Student: The target is a DUF4873 domain-containing protein from Streptomyces.

Target sequence: MTDTYEGPATLVIGTEETAVMAVLHAPGGGTAPGNWTGTVQADGLQTSFWPAVQSGGVEIRMPDGRRGTAQIDMDAESGNATVSGTGPAPF

Starting minibinder sequence: EGRRRRLAQIAELQRRQRELAGFVARALARVTNPARRAKLQLSAKFAEQLAGFLGRTKDAVEKGLDPEQSDRDIAIVRLFLEIMMAEAKELAA

Predicted complex (target, then binder):
Amino acid sequence: MTDTYEGPATLVIGTEETAVMAVLHAPGGGTAPGNWTGTVQADGLQTSFWPAVQSGGVEIRMPDGRRGTAQIDMDAESGNATVSGTGPAPF
Amino acid sequence: EGRRRRLAQIAELQRRQRELAGFVARALARVTNPARRAKLQLSAKFAEQLAGFLGRTKDAVEKGLDPEQSDRDIAIVRLFLEIMMAEAKELAA
Repeated sequence: MTDTYEGPATLVIGTEETAVMAVLHAPGGGTAPGNWTGTVQADGLQTSFWPAVQSGGVEIRMPDGRRGTAQIDMDAESGNATVSGTGPAPF
Repeated sequence: EGRRRRLAQIAELQRRQRELAGFVARALARVTNPARRAKLQLSAKFAEQLAGFLGRTKDAVEKGLDPEQSDRDIAIVRLFLEIMMAEAKELAA
């Protein structure tokens, strides 16, 4: 029922690209269209999220080339990185 | 008061940032593996960005601007310093 993407993606922060594994959700069934959220986990160093967290904004690029804009945030206690879509879902 | 506490927290984080930057620099002087070196160079770049961020956070605290945001900024910098030091130690091992 809920549109979900699980798999690889790329975070684009300025000129830097970071490979991530993403779990993204876009509510379906006629609710809040265009909003989506999820988690991302860096394929390499978690340090690579610093530019995105400092700026707050990021582009996420899907393997098929579709793109979405989002805010990224990290929970200071758990270190988990979450994304909150600001435009249409790219999946 | 809240300002004095926040300035003390920032001073400690600035000390930790200098420790991180020094550790990364020393690791780069001896680590030869190209992939590990590339990652350490990225860590050095971000350590420098943390220093700039802490300076701006300190300025905001001194001016009494947005203490809730300053607390969030202090918390996230503490997290990244822990992450970055742990990762740098693994790369240098």

Tutor: All structures and binding changes here are computed, not measured.

Student: Does F46L+F80L in the binder improve complementarity with the target?

Tutor: No, predicted binding worsens, so the starting design remains the current lead. Binder F46 lies against target T47, W50 and P51, and binder F80 against target T47, F49, W50, V53 and M74. The variant cannot be placed reliably. Leucine may fill less space than this surface needs, but the two substitutions cannot be judged separately.

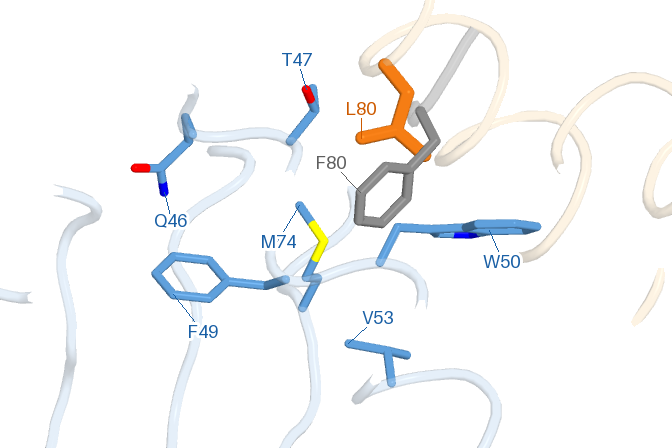
Binder F80L near target T47, F49, W50, V53 and M74, with the old side chain gray, the new one orange and target residues blue. Here and below, any dashes link polar atoms that lie close in one sampled model; the text counts only contacts that most of the models share.

Student: Is binding preserved in the E82R variant?

Tutor: Preserved and improved, the prediction says, making this the current lead. On the binder's third helix, E82 has no consistent partner, whereas arginine just reaches target loop residues A76 and E77. Replacing a negative charge with a positive one probably suits that acidic neighborhood.

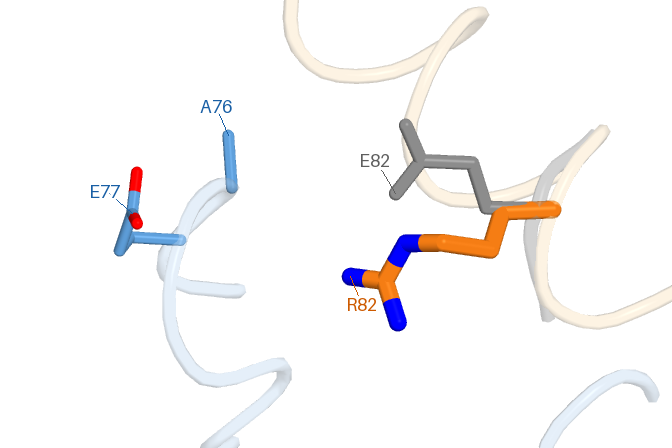
Binder E82R beside target A76 and E77.

Student: Assume F46Y is introduced. Is binding predicted to drop?

Tutor: No, it's predicted to rise, and F46Y joins the current lead. This ring on the binder's second helix keeps its contacts with target T47, W50 and P51 and adds a hydrogen bond to target E16. The hydroxyl plausibly supplies a polar interaction without sacrificing aromatic packing.

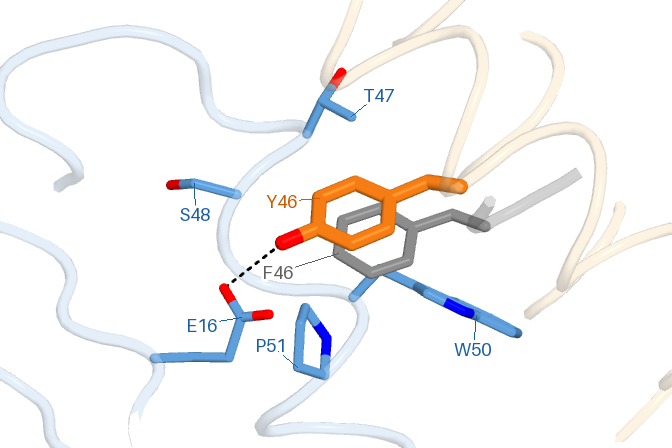
Binder F46Y with target E16, T47, W50 and P51.

Student: Does I83S improve the fit at the interface?

Tutor: No, modelled binding worsens, so I83 stays. Both side chains touch target Q46, but serine offers much less nonpolar surface, which may explain the decline. Binder I76 gains contact with target M74 and A76, while binder R82 loses a hydrogen bond that it makes to the target's E77 backbone in the current lead.

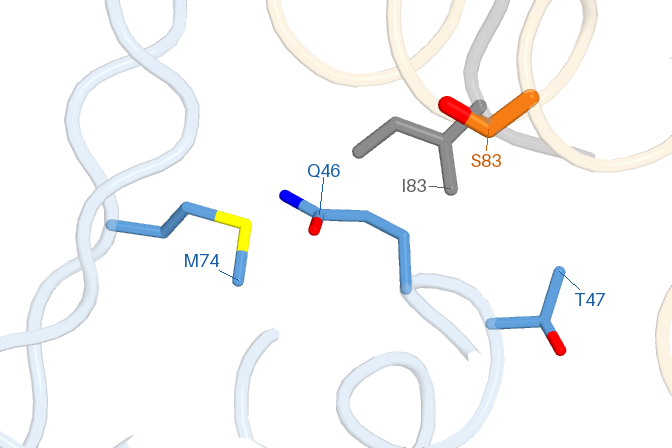
Binder I83S near target Q46, T47 and M74.

Student: Is binding preserved with E87F?

Tutor: No, it's predicted to fall sharply, and E87 is kept. This glutamate rests against target L45 and Q46 and hydrogen-bonds to the backbone of Q46 and T47, as well as the T47 side chain. An acidic group is well suited to the start of a helix like this one. Phenylalanine cannot make those bonds, a likely reason for the loss, though its own placement is uncertain.

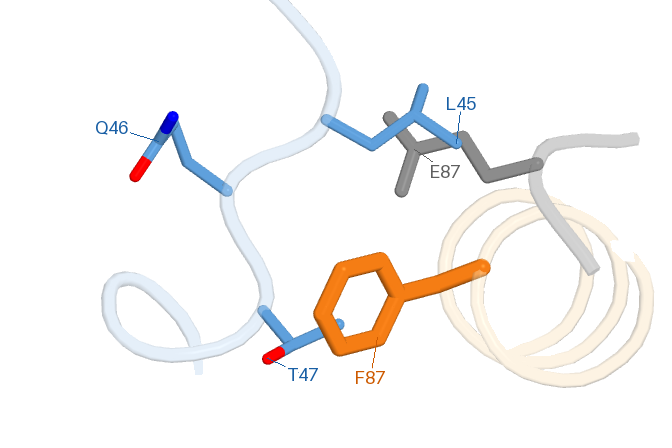
Binder E87F with target L45, Q46 and T47.

Student: Suppose K39R+K45A is introduced. Is binding expected to drop?

Tutor: Yes, a large drop is predicted, and neither substitution is kept. Binder K39 lies against target L45, whereas arginine only grazes target L45 and S48. Alanine removes the salt bridge from binder K45 to target E16. Binder E87 also loses its hydrogen bonds to the target backbone. Any of these could matter, so neither substitution takes the blame alone.

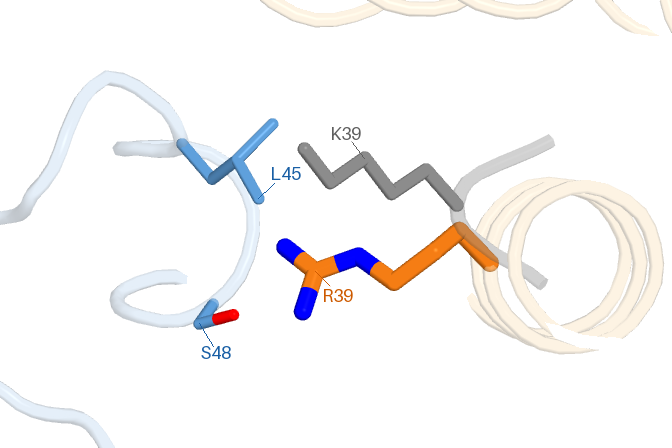
Binder K39R near target L45 and S48.

Student: Does K39E improve complementarity?

Tutor: No, predicted binding is essentially unchanged, so the current lead keeps K39. Lysine and glutamate both contact target L45. That suggests the contact uses the nonpolar stretch of each side chain more than its charged tip.

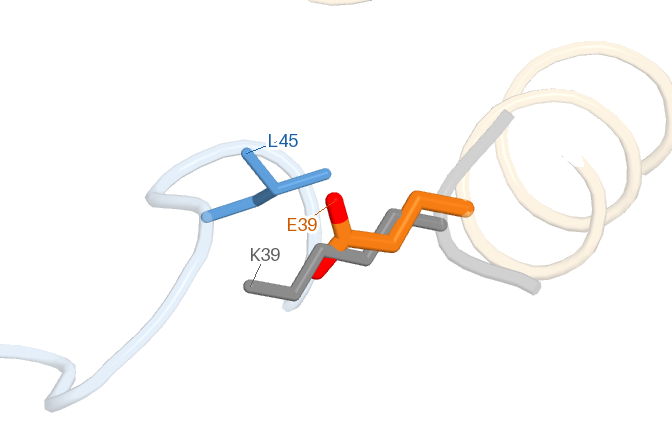
Binder K39E beside target L45.

Student: Is binding preserved in the S43I+L50I variant?

Tutor: Yes, and it's predicted to improve, so both enter the current lead. Binder S43 only skims target L45 and T47, while isoleucine settles against them. Binder position 50 touches target W50 before and after, although binder Q49 stops packing against that ring. Added nonpolar contact at position 43 is an attractive explanation, but this pair does not isolate it.

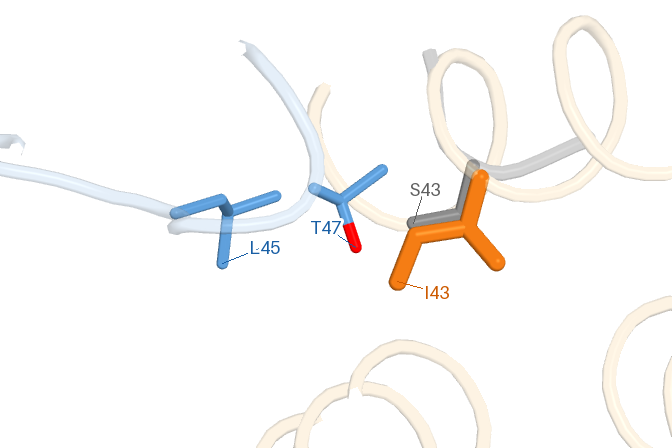
Binder S43I with target L45 and T47.

Student: Assume K39I is introduced. Is binding predicted to drop?

Tutor: Yes, it's predicted to drop, and the current lead stands. Isoleucine still meets target L45, but binder I43 loses contact with target L45 and T47, and binder R82 loses its bond to the target backbone. A side chain that branches close to the helix may disturb how its neighbor sits.

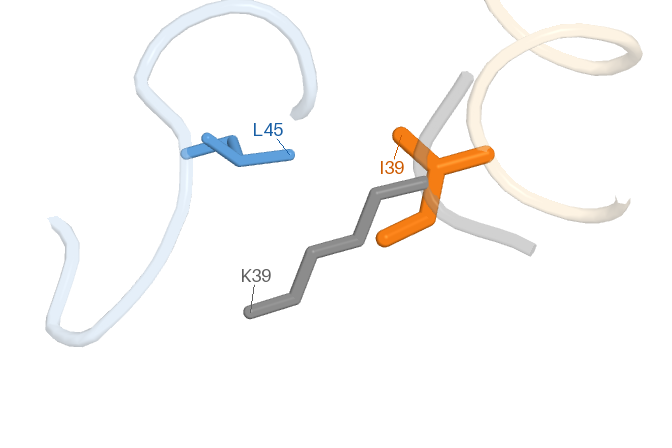
Binder K39I beside target L45.

Student: Does F80V make the interface more complementary?

Tutor: No, computed binding is far worse, so F80 stays. Its ring spans target T47, F49, W50, V53 and M74, and with valine there is no trustworthy bound arrangement. Valine is also hydrophobic, so this single substitution suggests that the site needs the ring's size and shape.

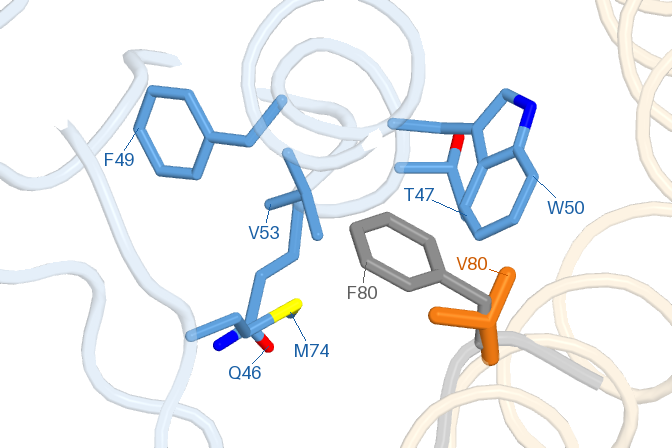
Binder F80V among target T47, F49, W50, V53 and M74.

Student: Does the I76R variant preserve binding?

Tutor: No, predicted binding is reduced, and I76 is retained. Either residue touches target V53. With arginine, binder V77 gains contact with target W50, but binder L79 loses target G79 and binder R82 loses its bond to target E77. A long, charged side chain may sit poorly by a nonpolar valine and shift nearby contacts.

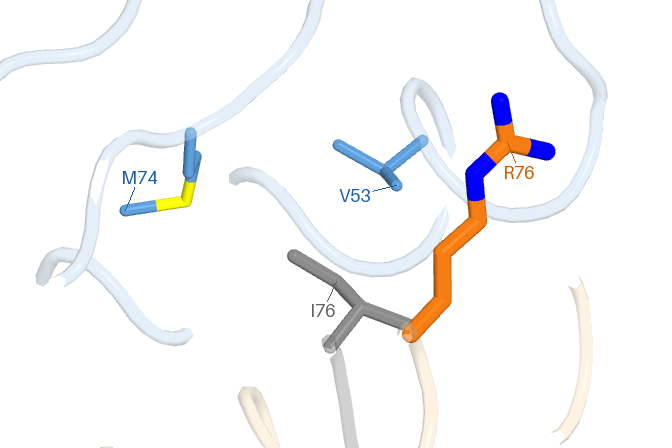
Binder I76R near target V53 and M74.

Student: If Y46F+I83L is introduced, is binding expected to drop?

Tutor: Yes, it's expected to drop, so neither is carried forward. Binder F46 keeps the tyrosine's packing partners and adds target S48. Binder L83 only brushes target Q46, T47 and M74, where isoleucine sits against Q46. The result agrees with the earlier preference for tyrosine, but its bond to target E16 is absent from the current lead's model, so losing that bond is a doubtful explanation. Looser packing at position 83 may contribute.

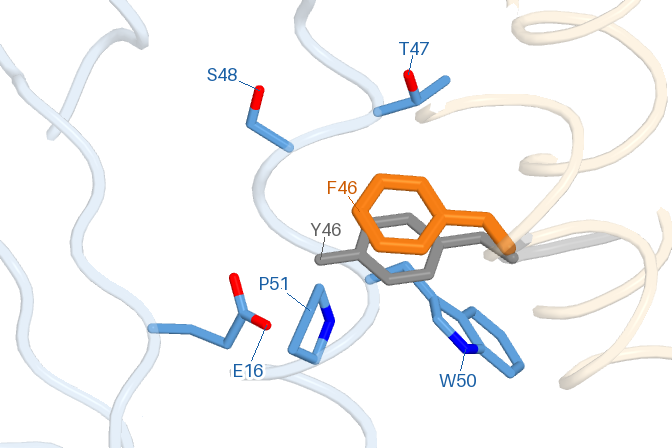
Binder Y46F with target E16, T47, S48, W50 and P51.

Student: Does F80L+M84H improve complementarity?

Tutor: No, predicted binding worsens greatly, and the current lead is unchanged. The variant replaces both the broadly contacting binder F80 ring and binder M84, which lies against target T47. Its placement is too uncertain to assign new contacts. Losing the ring would fit the F80V result, though histidine's share is unknown.

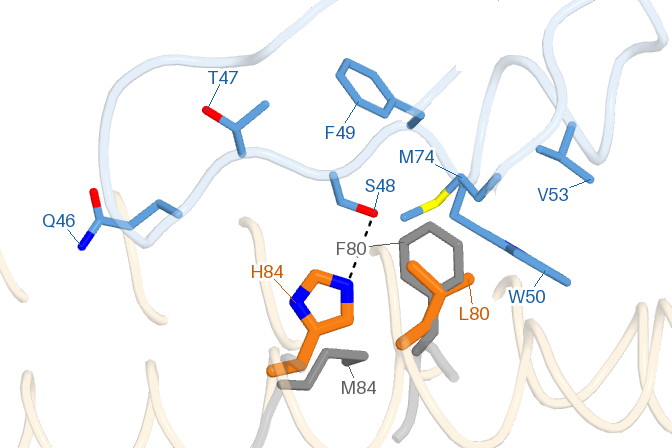
Binder F80L+M84H near target T47, F49, W50, V53 and M74.

Student: Is binding preserved in the R56N variant?

Tutor: Yes, it's essentially preserved in the prediction, and the current lead keeps R56. Neither arginine nor asparagine makes a lasting contact with the target, which probably explains the indifference.

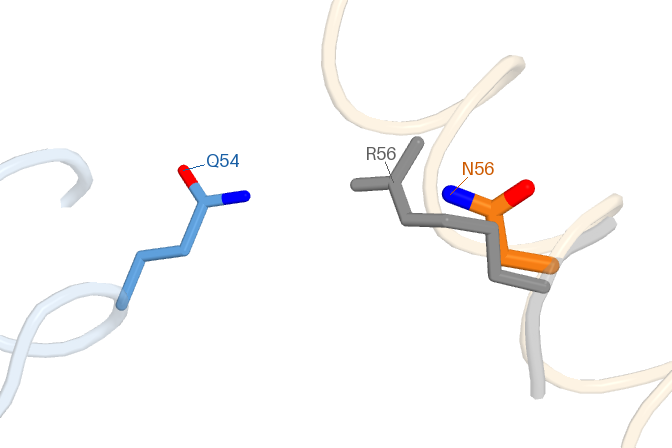
Binder R56N with target Q54.

Student: Assume K39E is introduced into the current lead, which now carries I43 and I50. Is binding predicted to drop?

Tutor: No, it's predicted to rise, and this variant becomes the current lead. Glutamate touches target L45 as lysine does, and binder L91 gains contact with that same leucine. The substitution is neutral before S43I+L50I, so its value seems to depend on the surrounding residues. The contacts don't fully explain why.

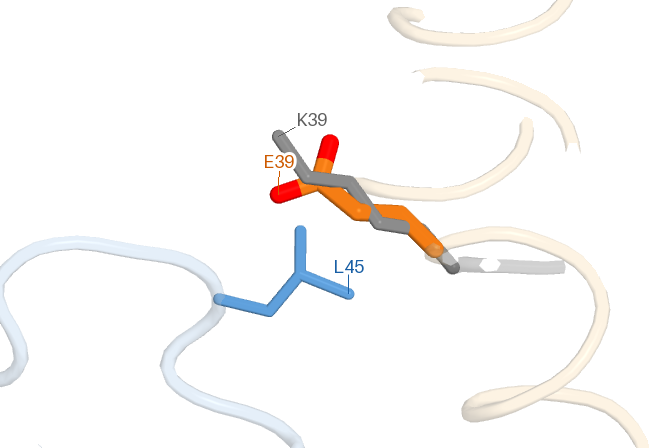
Binder K39E next to target L45.

Student: Does Q49I give a better fit to the target?

Tutor: No, modelled binding worsens, so Q49 stays. Glutamine hydrogen-bonds to target W50, while isoleucine merely leans against it. Binder I43, E87 and L91 also lose packing against target T47, Q46 and L45, respectively. Tryptophan has a ring NH that can donate a hydrogen bond, and a polar partner seems more useful here than extra nonpolar surface.

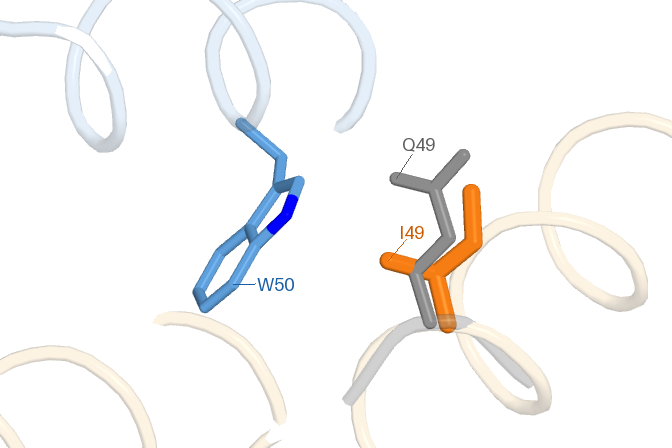
Binder Q49I beside target W50.

Student: Is binding preserved with E39L+E87R?

Tutor: No, it's predicted to be greatly reduced, and both glutamates stay. Binder L39 loses the contact with target L45. Binder R87 still touches that leucine but makes none of glutamate's hydrogen bonds to target Q46 and T47. Binder I43 and I76 lose contacts too. Arginine is a donor where an acceptor appears to be needed, consistent with E87F, although E39L may add to the loss.

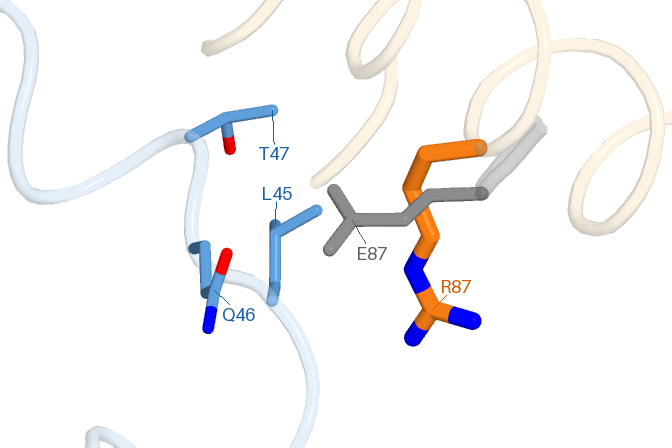
Binder E87R with target L45, Q46 and T47.

Student: Suppose I43L+I83V is introduced. Is binding predicted to drop?

Tutor: Yes, it's predicted to drop steeply, so neither is adopted. Binder I43 rests on target L45 and T47, but leucine only just reaches T47. At binder position 83, valine contacts target T47 in place of Q46. Binder E87 and L91 also lose packing against target Q46 and L45, respectively. Both substitutions conserve hydrophobicity, so shape seems important, though their effects cannot be separated.

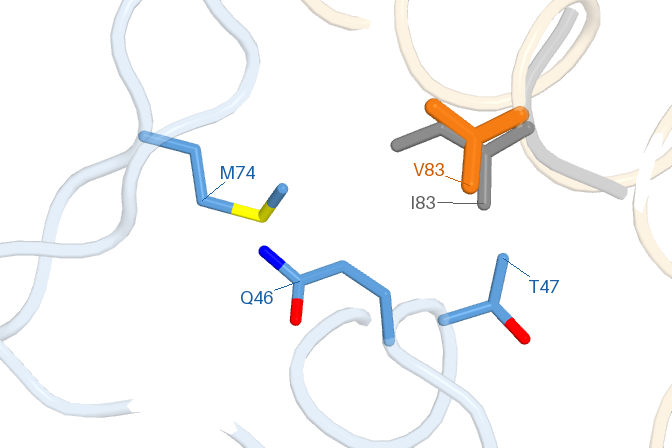
Binder I83V near target Q46, T47 and M74.

Student: Which design ranks best overall?

Tutor: The one carrying K39E+S43I+F46Y+L50I+E82R. Its predicted binding is far better than the starting design's, and its interface is modelled with confidence.

Final sequence: EGRRRRLAQIAELQRRQRELAGFVARALARVTNPARRAELQLIAKYAEQIAGFLGRTKDAVEKGLDPEQSDRDIAIVRLFLRIMMAEAKELAA

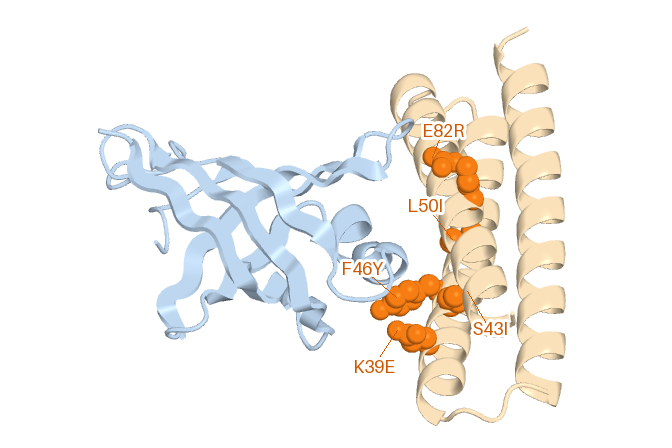
The whole final complex, with the target pale blue, the binder pale orange and side chains that differ from the start shown as orange spheres.

Student: What does this target want from a binder?

Tutor: The predictions favor aromatic packing around target W50 beside a polar anchor at target Q46 and T47. On the binder's third helix, that means the large ring of F80 and the hydrogen-bond-accepting E87, the positions where single substitutions cost most. Binder I76 and I83 add nonpolar contact, and R82 offers a positive side chain near target E77.

On the binder's second helix, they favor tyrosine at 46, a hydrogen-bonding glutamine at 49, and isoleucines at 43 and 50 taken together. In that setting, glutamate at 39 is preferred beside target L45. The best design also keeps the salt bridge from binder K45 to target E16 and packing from binder F53, L79, M84 and L91, although no variant isolates their contributions.

The predictions argue against shrinking binder F80, replacing E87 with an aromatic or positive residue, or putting arginine at 76 or serine at 83. They also discourage adding hydrophobicity indiscriminately: isoleucine fares worse at binder positions 39 and 49, and even the conservative I43L+I83V carries a large predicted cost.